Researcher: How does a nanobody grip a surface that mixes exposed aromatic rings with acidic side chains? The rings favor cover from water, while carboxylates are costly to bury without polar partners. Our target is a barstar (barnase inhibitor) domain-containing protein from Alcaligenaceae, possibly just one domain of it.

The target sequence: MTRSGLSPLQKQLQRGGVLDSSAHAPDALADAAREQGLAFFSADCDRARSRSAAMRAIAKAVDFPEFFGGSFDALYDCLCDTVLDQKGGVVLWLEKLHSGDPALKDDAKRIETVCGDVADFAKENGRVFAFAISHAGRHPDPVPGEAQSWSATGGD

The starting nanobody: QVQLQESGGGLVQAGGSLRLSCAASGRTDSVRAFGWFRQAPGKEREFVAAIFSIRGSTNYADSVKGRFTISRDNAKNTVYLQMNSLKPEDTAVYYCAAVTGLTTPSSEYYWGQGTQVTVSS

Predicted complex (target, then binder):
């Protein structure tokens, strides 16, 4: 064991900020979050084809208020409130956010920026906010028999 | 318990401006966000604007972005909605809302009684 006694993942969570989604399974993040007294939320963004749909997926997973409104400023403030309501902080997983889709590319980048800003807020308030984004756009490497319908027709 | 009283509604010509006020009293230190909502006859109540307590960030419905501005005077415990470039489709009863806690299960919403805004063409 290393001198610290903490795994690389445990150290990463304590620092907060962006996590490499290719390095960690969401179940492993959930377990690590629980062990460190952090809340874990997973937002399924796979079906979101627009900013509004992506915002709804996040709002559903974290349970934002009726007048959330779906703006990036509201996302920031609602996530910051979520961080303050949790004892140690929050780990957020965004599943299959279609960052490679031209309709979402800029919005996905802004979502990531907002999450980074929430991580800074959390740190200033003695809390953790860590997040990982499972990016999509084109499907991950095809498995045998899996079709990539968007590439075959040029439309979805 | 939070009590809200709206004022500033009225009749205005298209292209005109109005400022709505929402005076808050009671346990206002527990409020995490204030918002404005509106309801036109025969329609569902819809979100207009919100101001959040943590950073004072604001959020607007797409239909009012660039025309409406929400603001808060903490010393007066008052929230404002500045409405510019008004259109007939902005005609509605406008409600001020306050919510304690932004994350469920038990956000409590407090509502004012509403103020009528009528925009004539």
């Amino acid at each position: 064991m290393t001198r610290s006694g903490l795994s690389p993942l445990q150290k990463q969570l304590q620092r907060g900020g962006v996590l490499d989604s290719s390095a960690h399974a969401p179940d492993a993040l959930a377990d690590a979050a629980r062990e460190q007294g952090l809340a874990f939320f997973s937002a399924d963004c796979d079906r979101a084809r627009s900013r509004s749909a992506a915002m709804r997926a996040i709002a559903k997973a974290v349970d934002f208020p009726e007048f959330f409104g779906g703006s990036f400023d509201a996302l920031y403030d609602c996530l910051c409130d979520t961080v303050l309501d949790q004892k140690g902080g929050v780990v957020l997983w965004l599943e299959k956010l279609h960052s490679g889709d031209p309709a979402l590319k800029d919005d996905a980048k802004r979502i990531e920026t907002v999450c980074g800003d929430v991580a800074d807020f959390a740190k200033e308030n003695g809390r953790v906010f860590a997040f990982a984004i499972s990016h999509a756009g084109r499907h991950p490497d095809p498995v045998p028999g899996e079709a990539q319908s968007w590439s075959a027709t040029g439309g979805d | 318990q939070v009590q809200l009283q709206e004022s500033g509604g009225g009749l205005v010509q298209a292209g005109g401006s109005l400022r709505l006020s929402c005076a808050a009293s009671g346990r206002t230190d527990s409020v995490r966000a204030f918002g404005w909502f509106r309801q036109a006859p025969g329609k569902e109540r819809e979100f207009v604007a919100a101001i959040f307590s943590i950073r004072g960030s604001t959020n607007y419905a797409d239909s009012v972005k660039g025309r409406f501005t929400i603001s808060r005077d903490n010393a007066k415990n008052t929230v404002y909605l500045q409405m510019n470039s008004l259109k007939p489709e902005d005609t509605a009863v406008y409600y001020c809302a306050a919510v304690t806690g932004l994350t469920t299960p038990s956000s409590e919403y407090y509502w004012g009684q509403g103020t009528q805004v009528t925009v004539s063409s």

Modeller: All structures and binding effects here are computed, and none is measured. Numbering runs sequentially along each chain, with no antibody scheme. At the start, binder A33, F37, F47, A50, V99 and Y109 surround F67 in a target loop, while CDR2 lies against the helical stretch around target D77. Each trial is compared with the incumbent, the best design so far.

Researcher: What does S57F do in the binder's CDR2?

Modeller: Its predicted effect is negative, so the starting design stays. The serine hydrogen-bonds to target D77, whereas phenylalanine gives no reliable pose. A bulky ring without a hydroxyl probably suits this polar spot poorly.

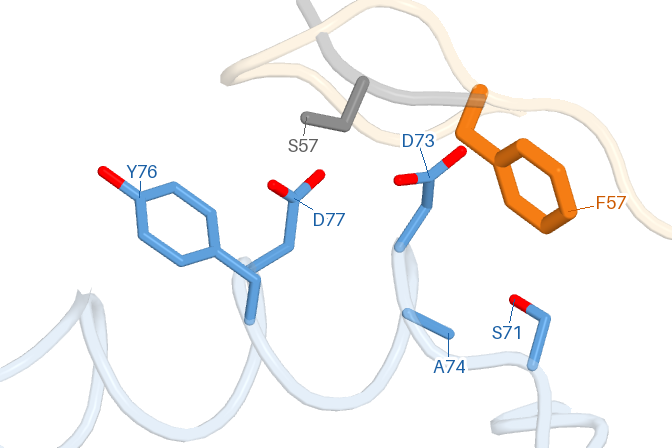
S57F near target S71, D73 and D77, with the old side chain gray, the new one orange and target residues blue. The close-ups each come from a single predicted structure, whose polar contacts are dashed; the text follows the consensus of the predictions, so the two can differ.

Researcher: And T103K, in CDR3?

Modeller: The modelled interaction is essentially unchanged, and the substitution is not kept. Threonine only grazes the target, while lysine rests against target F41, V62 and T82. Binder R55 gains a salt bridge to target D117, but binder F52 loses target C78. These changes may offset each other.

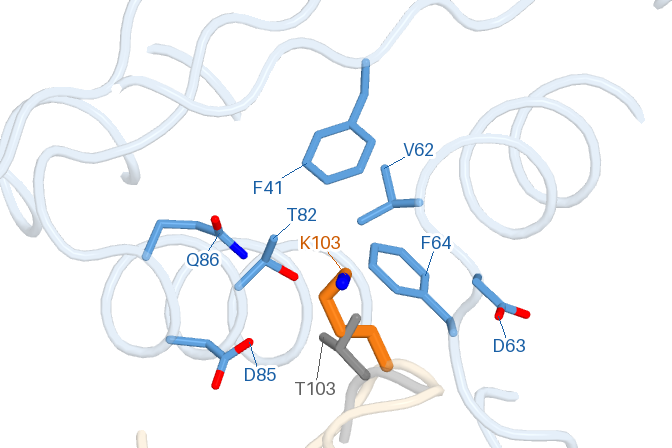
T103K with target F41, V62, D63 and T82.

Researcher: What about S57K, back in CDR2?

Modeller: It underperforms in silico by a wide margin and is dropped. Where serine bonded to target D77, lysine leaves the complex without a dependable placement. Its charge complements the nearby acids, so taken with phenylalanine, the result suggests that small size matters here.

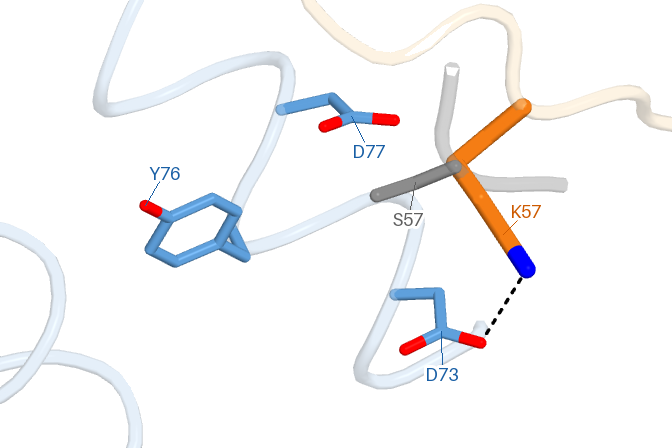
S57K with target D73, Y76 and D77.

Researcher: How does F52G fare in the same loop?

Modeller: It is computed to be unfavorable, and phenylalanine stays. The ring lies against target A74, D77 and C78, and with glycine the binding geometry is uncertain. Removing the side chain likely leaves a gap and loosens CDR2.

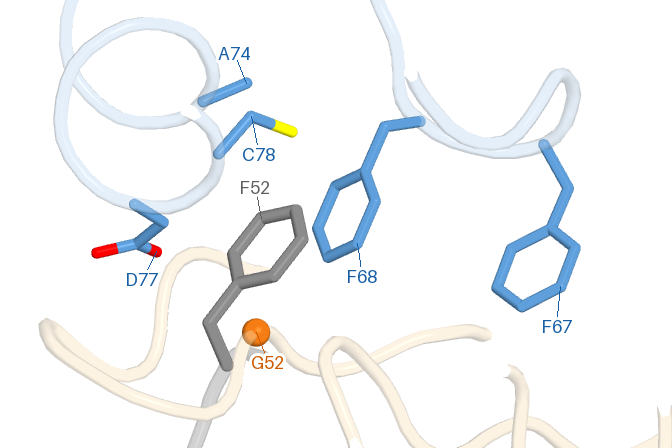
F52G with target F67, A74, D77 and C78.

Researcher: What happens with V99E in CDR3?

Modeller: The modelled interaction gets much weaker, so valine remains. It forms part of the nonpolar wall around target F67, and glutamate yields no trustworthy pose. A charge beside that ring, on an already acidic target, is plausibly expensive to bury.

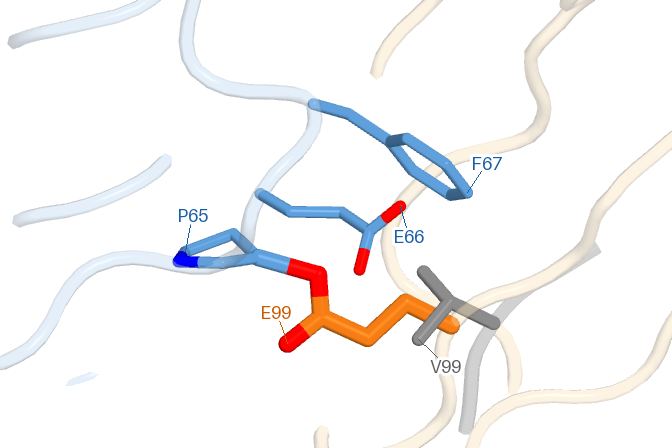
V99E with target P65, E66 and F67.

Researcher: And R32Y, in CDR1?

Modeller: The predicted effect is strongly negative, and we keep arginine. It makes salt bridges to target D81 and D85, while the tyrosine variant cannot be placed with confidence. A neutral ring presumably cannot replace that charge pairing.

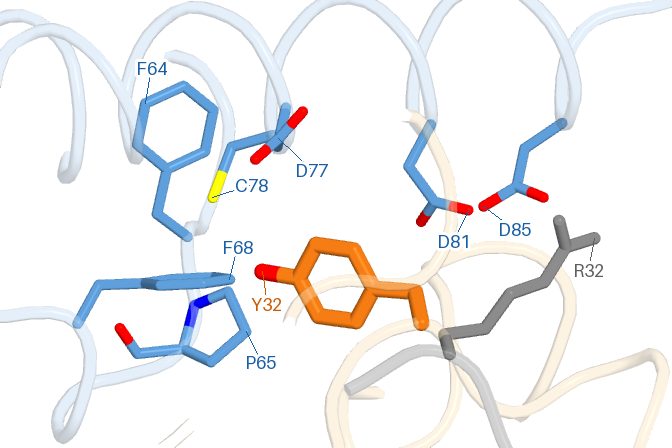
R32Y with target D77, D81 and D85.

Researcher: What comes of P105R in CDR3?

Modeller: It outperforms the starting design in silico and becomes the incumbent. Proline has no consistent contact, and arginine only brushes target F41, V62 and D63, while binder L102 gains packing on target F67. Positive charge near an acidic patch may help, as may a freer backbone, but these light contacts do not settle the cause.

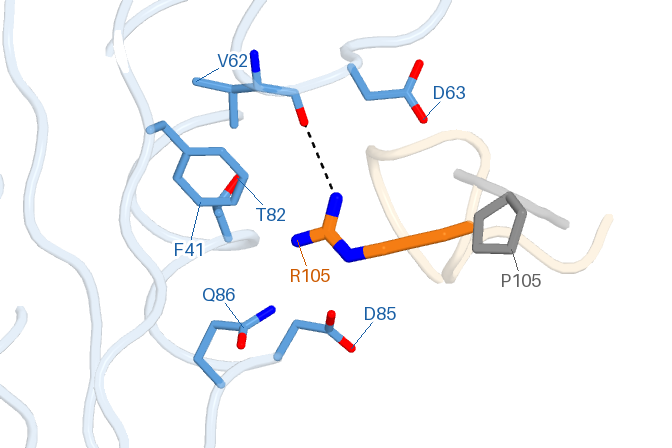
P105R with target F41, V62, D63 and D85.

Researcher: With R105 in place, what does I54L do in CDR2?

Modeller: The modelled interaction gets weaker, so isoleucine stays. In the incumbent it touches target Y76, C80 and F121, and its backbone hydrogen-bonds to target D77. Leucine retains only C80, and binder R55 also loses its backbone bond to D77. The two isomers are similarly hydrophobic, which points to shape as the difference.

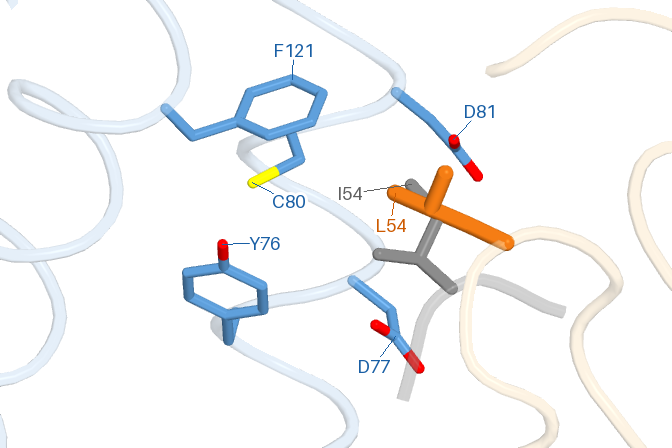
I54L with target Y76, D77, C80 and F121.

Researcher: How about T103G in CDR3?

Modeller: This substitution is computed to be unfavorable and is set aside. Threonine now rests on target D63, whereas glycine makes only glancing contact. Binder T104 picks up target D85 but loses its hydrogen bonds to D63, and binder I54 loses its backbone bond to target D77. Glycine's flexibility may unsettle the loop that presents T104.

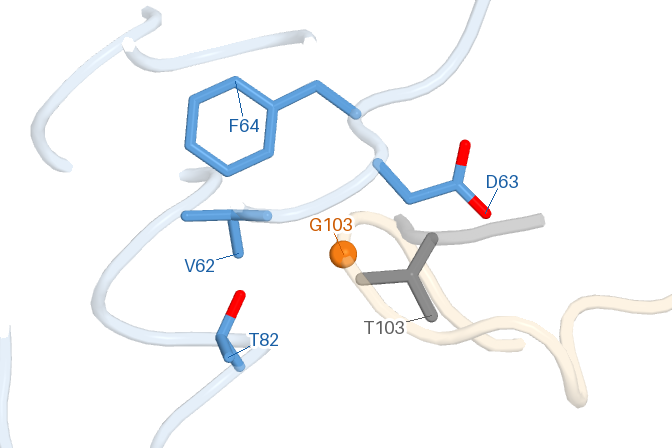
T103G with target V62, D63, F64 and T82.

Researcher: What is the result of R32K in CDR1?

Modeller: Lysine underperforms in silico, and the incumbent stands. Arginine here packs and forms a salt bridge with target D81. Lysine pairs with target D85 instead, and the backbone bond from binder I54 to target D77 disappears. Charge alone seems insufficient, perhaps because arginine's broad guanidinium group engages D81 better.

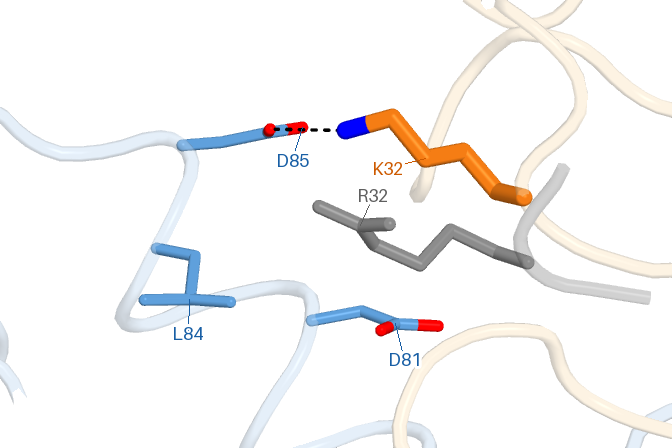
R32K with target D81, L84 and D85.

Researcher: And N59Q, in CDR2?

Modeller: The predicted effect is neutral, and asparagine is retained. It hydrogen-bonds to the backbone of target F67, while the longer glutamine lies against target F68 and G69 and bonds to target S71. Either amide apparently finds a partner along this loop.

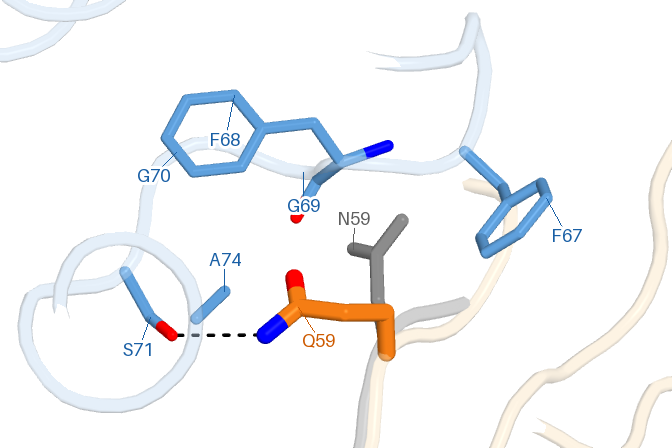
N59Q with target F67, F68, G69 and S71.

Researcher: What does F52Y do in that CDR?

Modeller: Its predicted effect is negative, so it is not adopted. Phenylalanine contacts target F67, F68, A74 and D77. Tyrosine adds hydrogen bonds to the F67 and F68 backbone but loses packing on F68, and binder I54 again gives up its backbone bond to D77. Accommodating the hydroxyl may cost more than its bonds return.

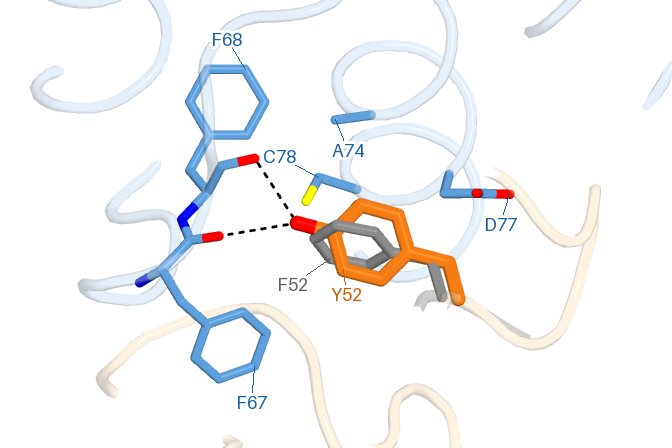
F52Y with target F67, F68, A74 and D77.

Researcher: How does L102M in CDR3 compare?

Modeller: The modelled interaction weakens, and leucine remains. Both residues touch target P65, C78 and D81, but methionine loses target F67 and the backbone hydrogen bond to D81. The binder shifts, gaining contacts through its F37 and R55 while its I54 and R55 lose their backbone bonds to target D77. Branched leucine may hold the orientation better than flexible methionine.

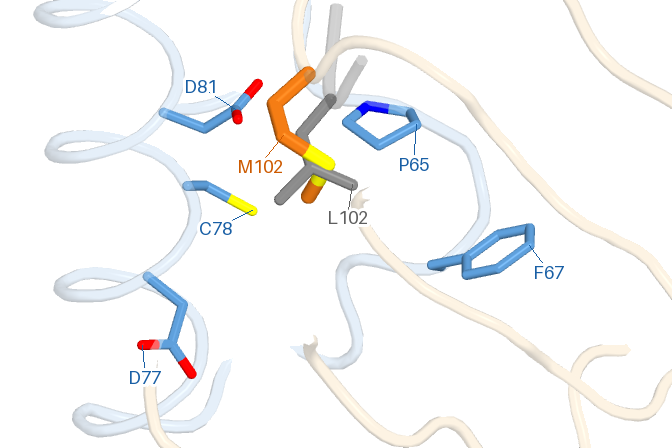
L102M with target P65, F67, C78 and D81.

Researcher: What about T103N, next door?

Modeller: Asparagine is computed to be favorable and joins R105 in the incumbent. It gives up threonine's packing on target D63 and only skims the surface. However, binder I54 and L102 gain packing on target D77, and binder S106 hydrogen-bonds to target D85. With lysine neutral and glycine unfavorable on earlier incumbents, an indirect effect on loop shape is a reasonable guess.

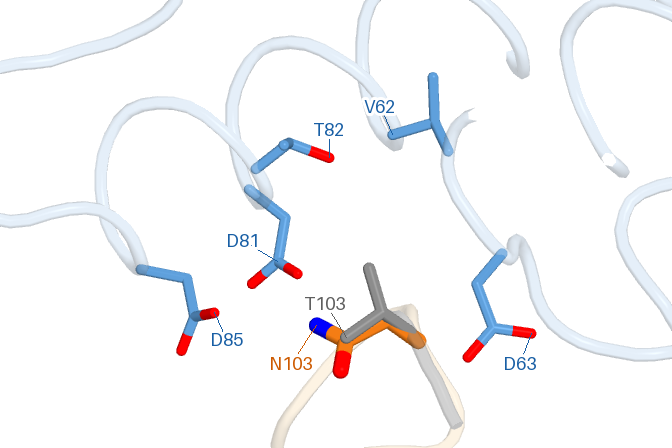
T103N with target V62, D63, D81 and D85.

Researcher: On that design, what does I54Y do in CDR2?

Modeller: The modelled interaction gets stronger, and tyrosine is carried forward. It keeps isoleucine's contacts with target Y76, D77 and F121, including the backbone bond to D77, and adds target C80. Binder F52 gains target C78, while binder S53 and S57 gain hydrogen bonds to target D77 and S71, respectively. The broad ring seems to fit this partly aromatic patch and seat the whole loop.

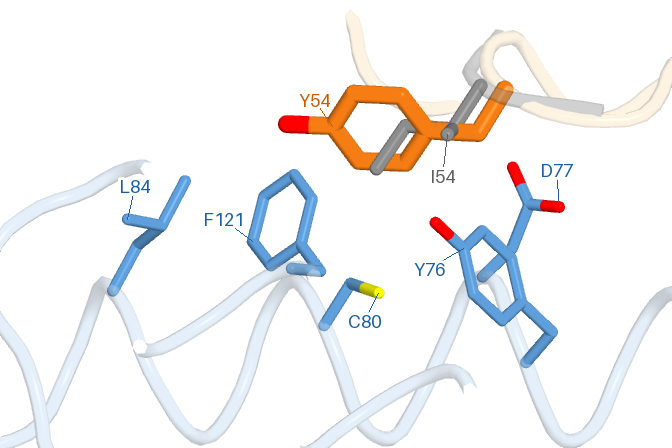
I54Y with target Y76, D77, C80 and F121.

Researcher: And Y54L, at the same position?

Modeller: That is computed to be highly unfavorable, so tyrosine stays. Of the ring's contacts, leucine keeps only target F121. Binder S53 and residue 54 lose their backbone bonds to target D77, and binder F52 loses target F67 and F68. New packing by binder F37 and R55 evidently fails to compensate. Leucine again appears to be a poor shape for this patch.

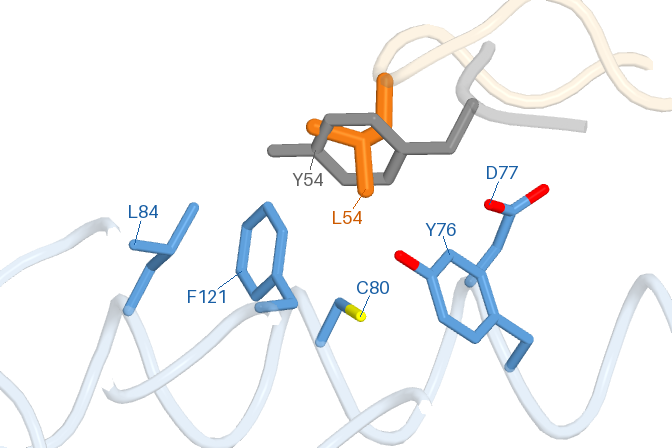
Y54L with target Y76, D77, C80 and F121.

Researcher: What does T104S do in CDR3?

Modeller: It performs about the same in silico, leaving threonine in place. Serine keeps side-chain and backbone hydrogen bonds to target D63, although packing and a backbone-to-backbone bond are lost. The shared hydroxyl probably matters more than threonine's methyl group.

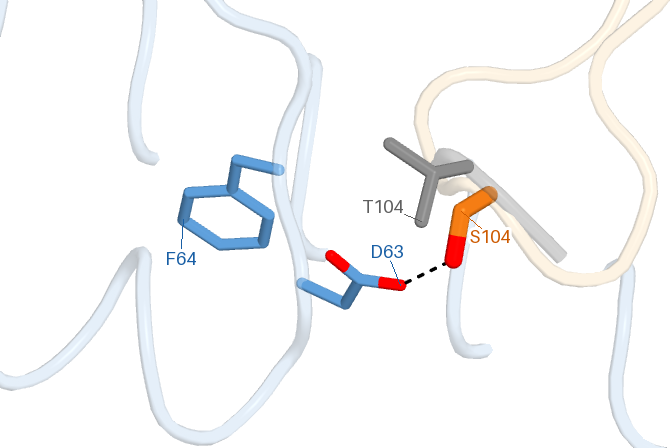
T104S with target D63 and F64.

Researcher: Which design comes out best overall?

Modeller: The one carrying I54Y, T103N and P105R. It far outperforms the start in silico, with a confidently predicted interface. In this complex, binder R105 forms salt bridges with target D63 and D85, which it did not show when introduced.

Its sequence: QVQLQESGGGLVQAGGSLRLSCAASGRTDSVRAFGWFRQAPGKEREFVAAIFSYRGSTNYADSVKGRFTISRDNAKNTVYLQMNSLKPEDTAVYYCAAVTGLNTRSSEYYWGQGTQVTVSS

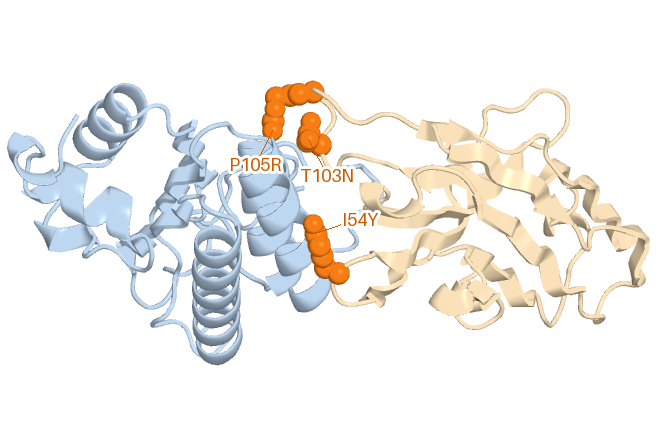
The whole final complex, with the target pale blue, the binder pale orange and side chains that differ from the start as orange spheres.

Researcher: What does this target want from a binder?

Modeller: The predictions favor a nonpolar cradle for target F67, built from binder A33, F47, A50, F52, V99, L102 and Y109. Within it, they prefer phenylalanine at 52 and leucine at 102, and disfavor glutamate at 99. Against target Y76, C80 and F121, tyrosine at binder 54 does best, ahead of isoleucine and then leucine. CDR2's backbone bonding to target D77 also deserves protection, since it erodes in every unfavorable variant with an interpretable pose.

For the acids, the models favor arginine at binder 32, facing target D81, and at 105, facing target D63 and D85. Binder R55 pairs with target D73 and D117, though it is never varied. Small serine suits binder 57, either amide serves at 59, asparagine is preferred at 103, and serine or threonine works at 104. The predictions argue against bulk at 57, glycine at 52 or 103, and assuming that a similar side chain or an added positive charge will fit just because its chemistry looks suitable.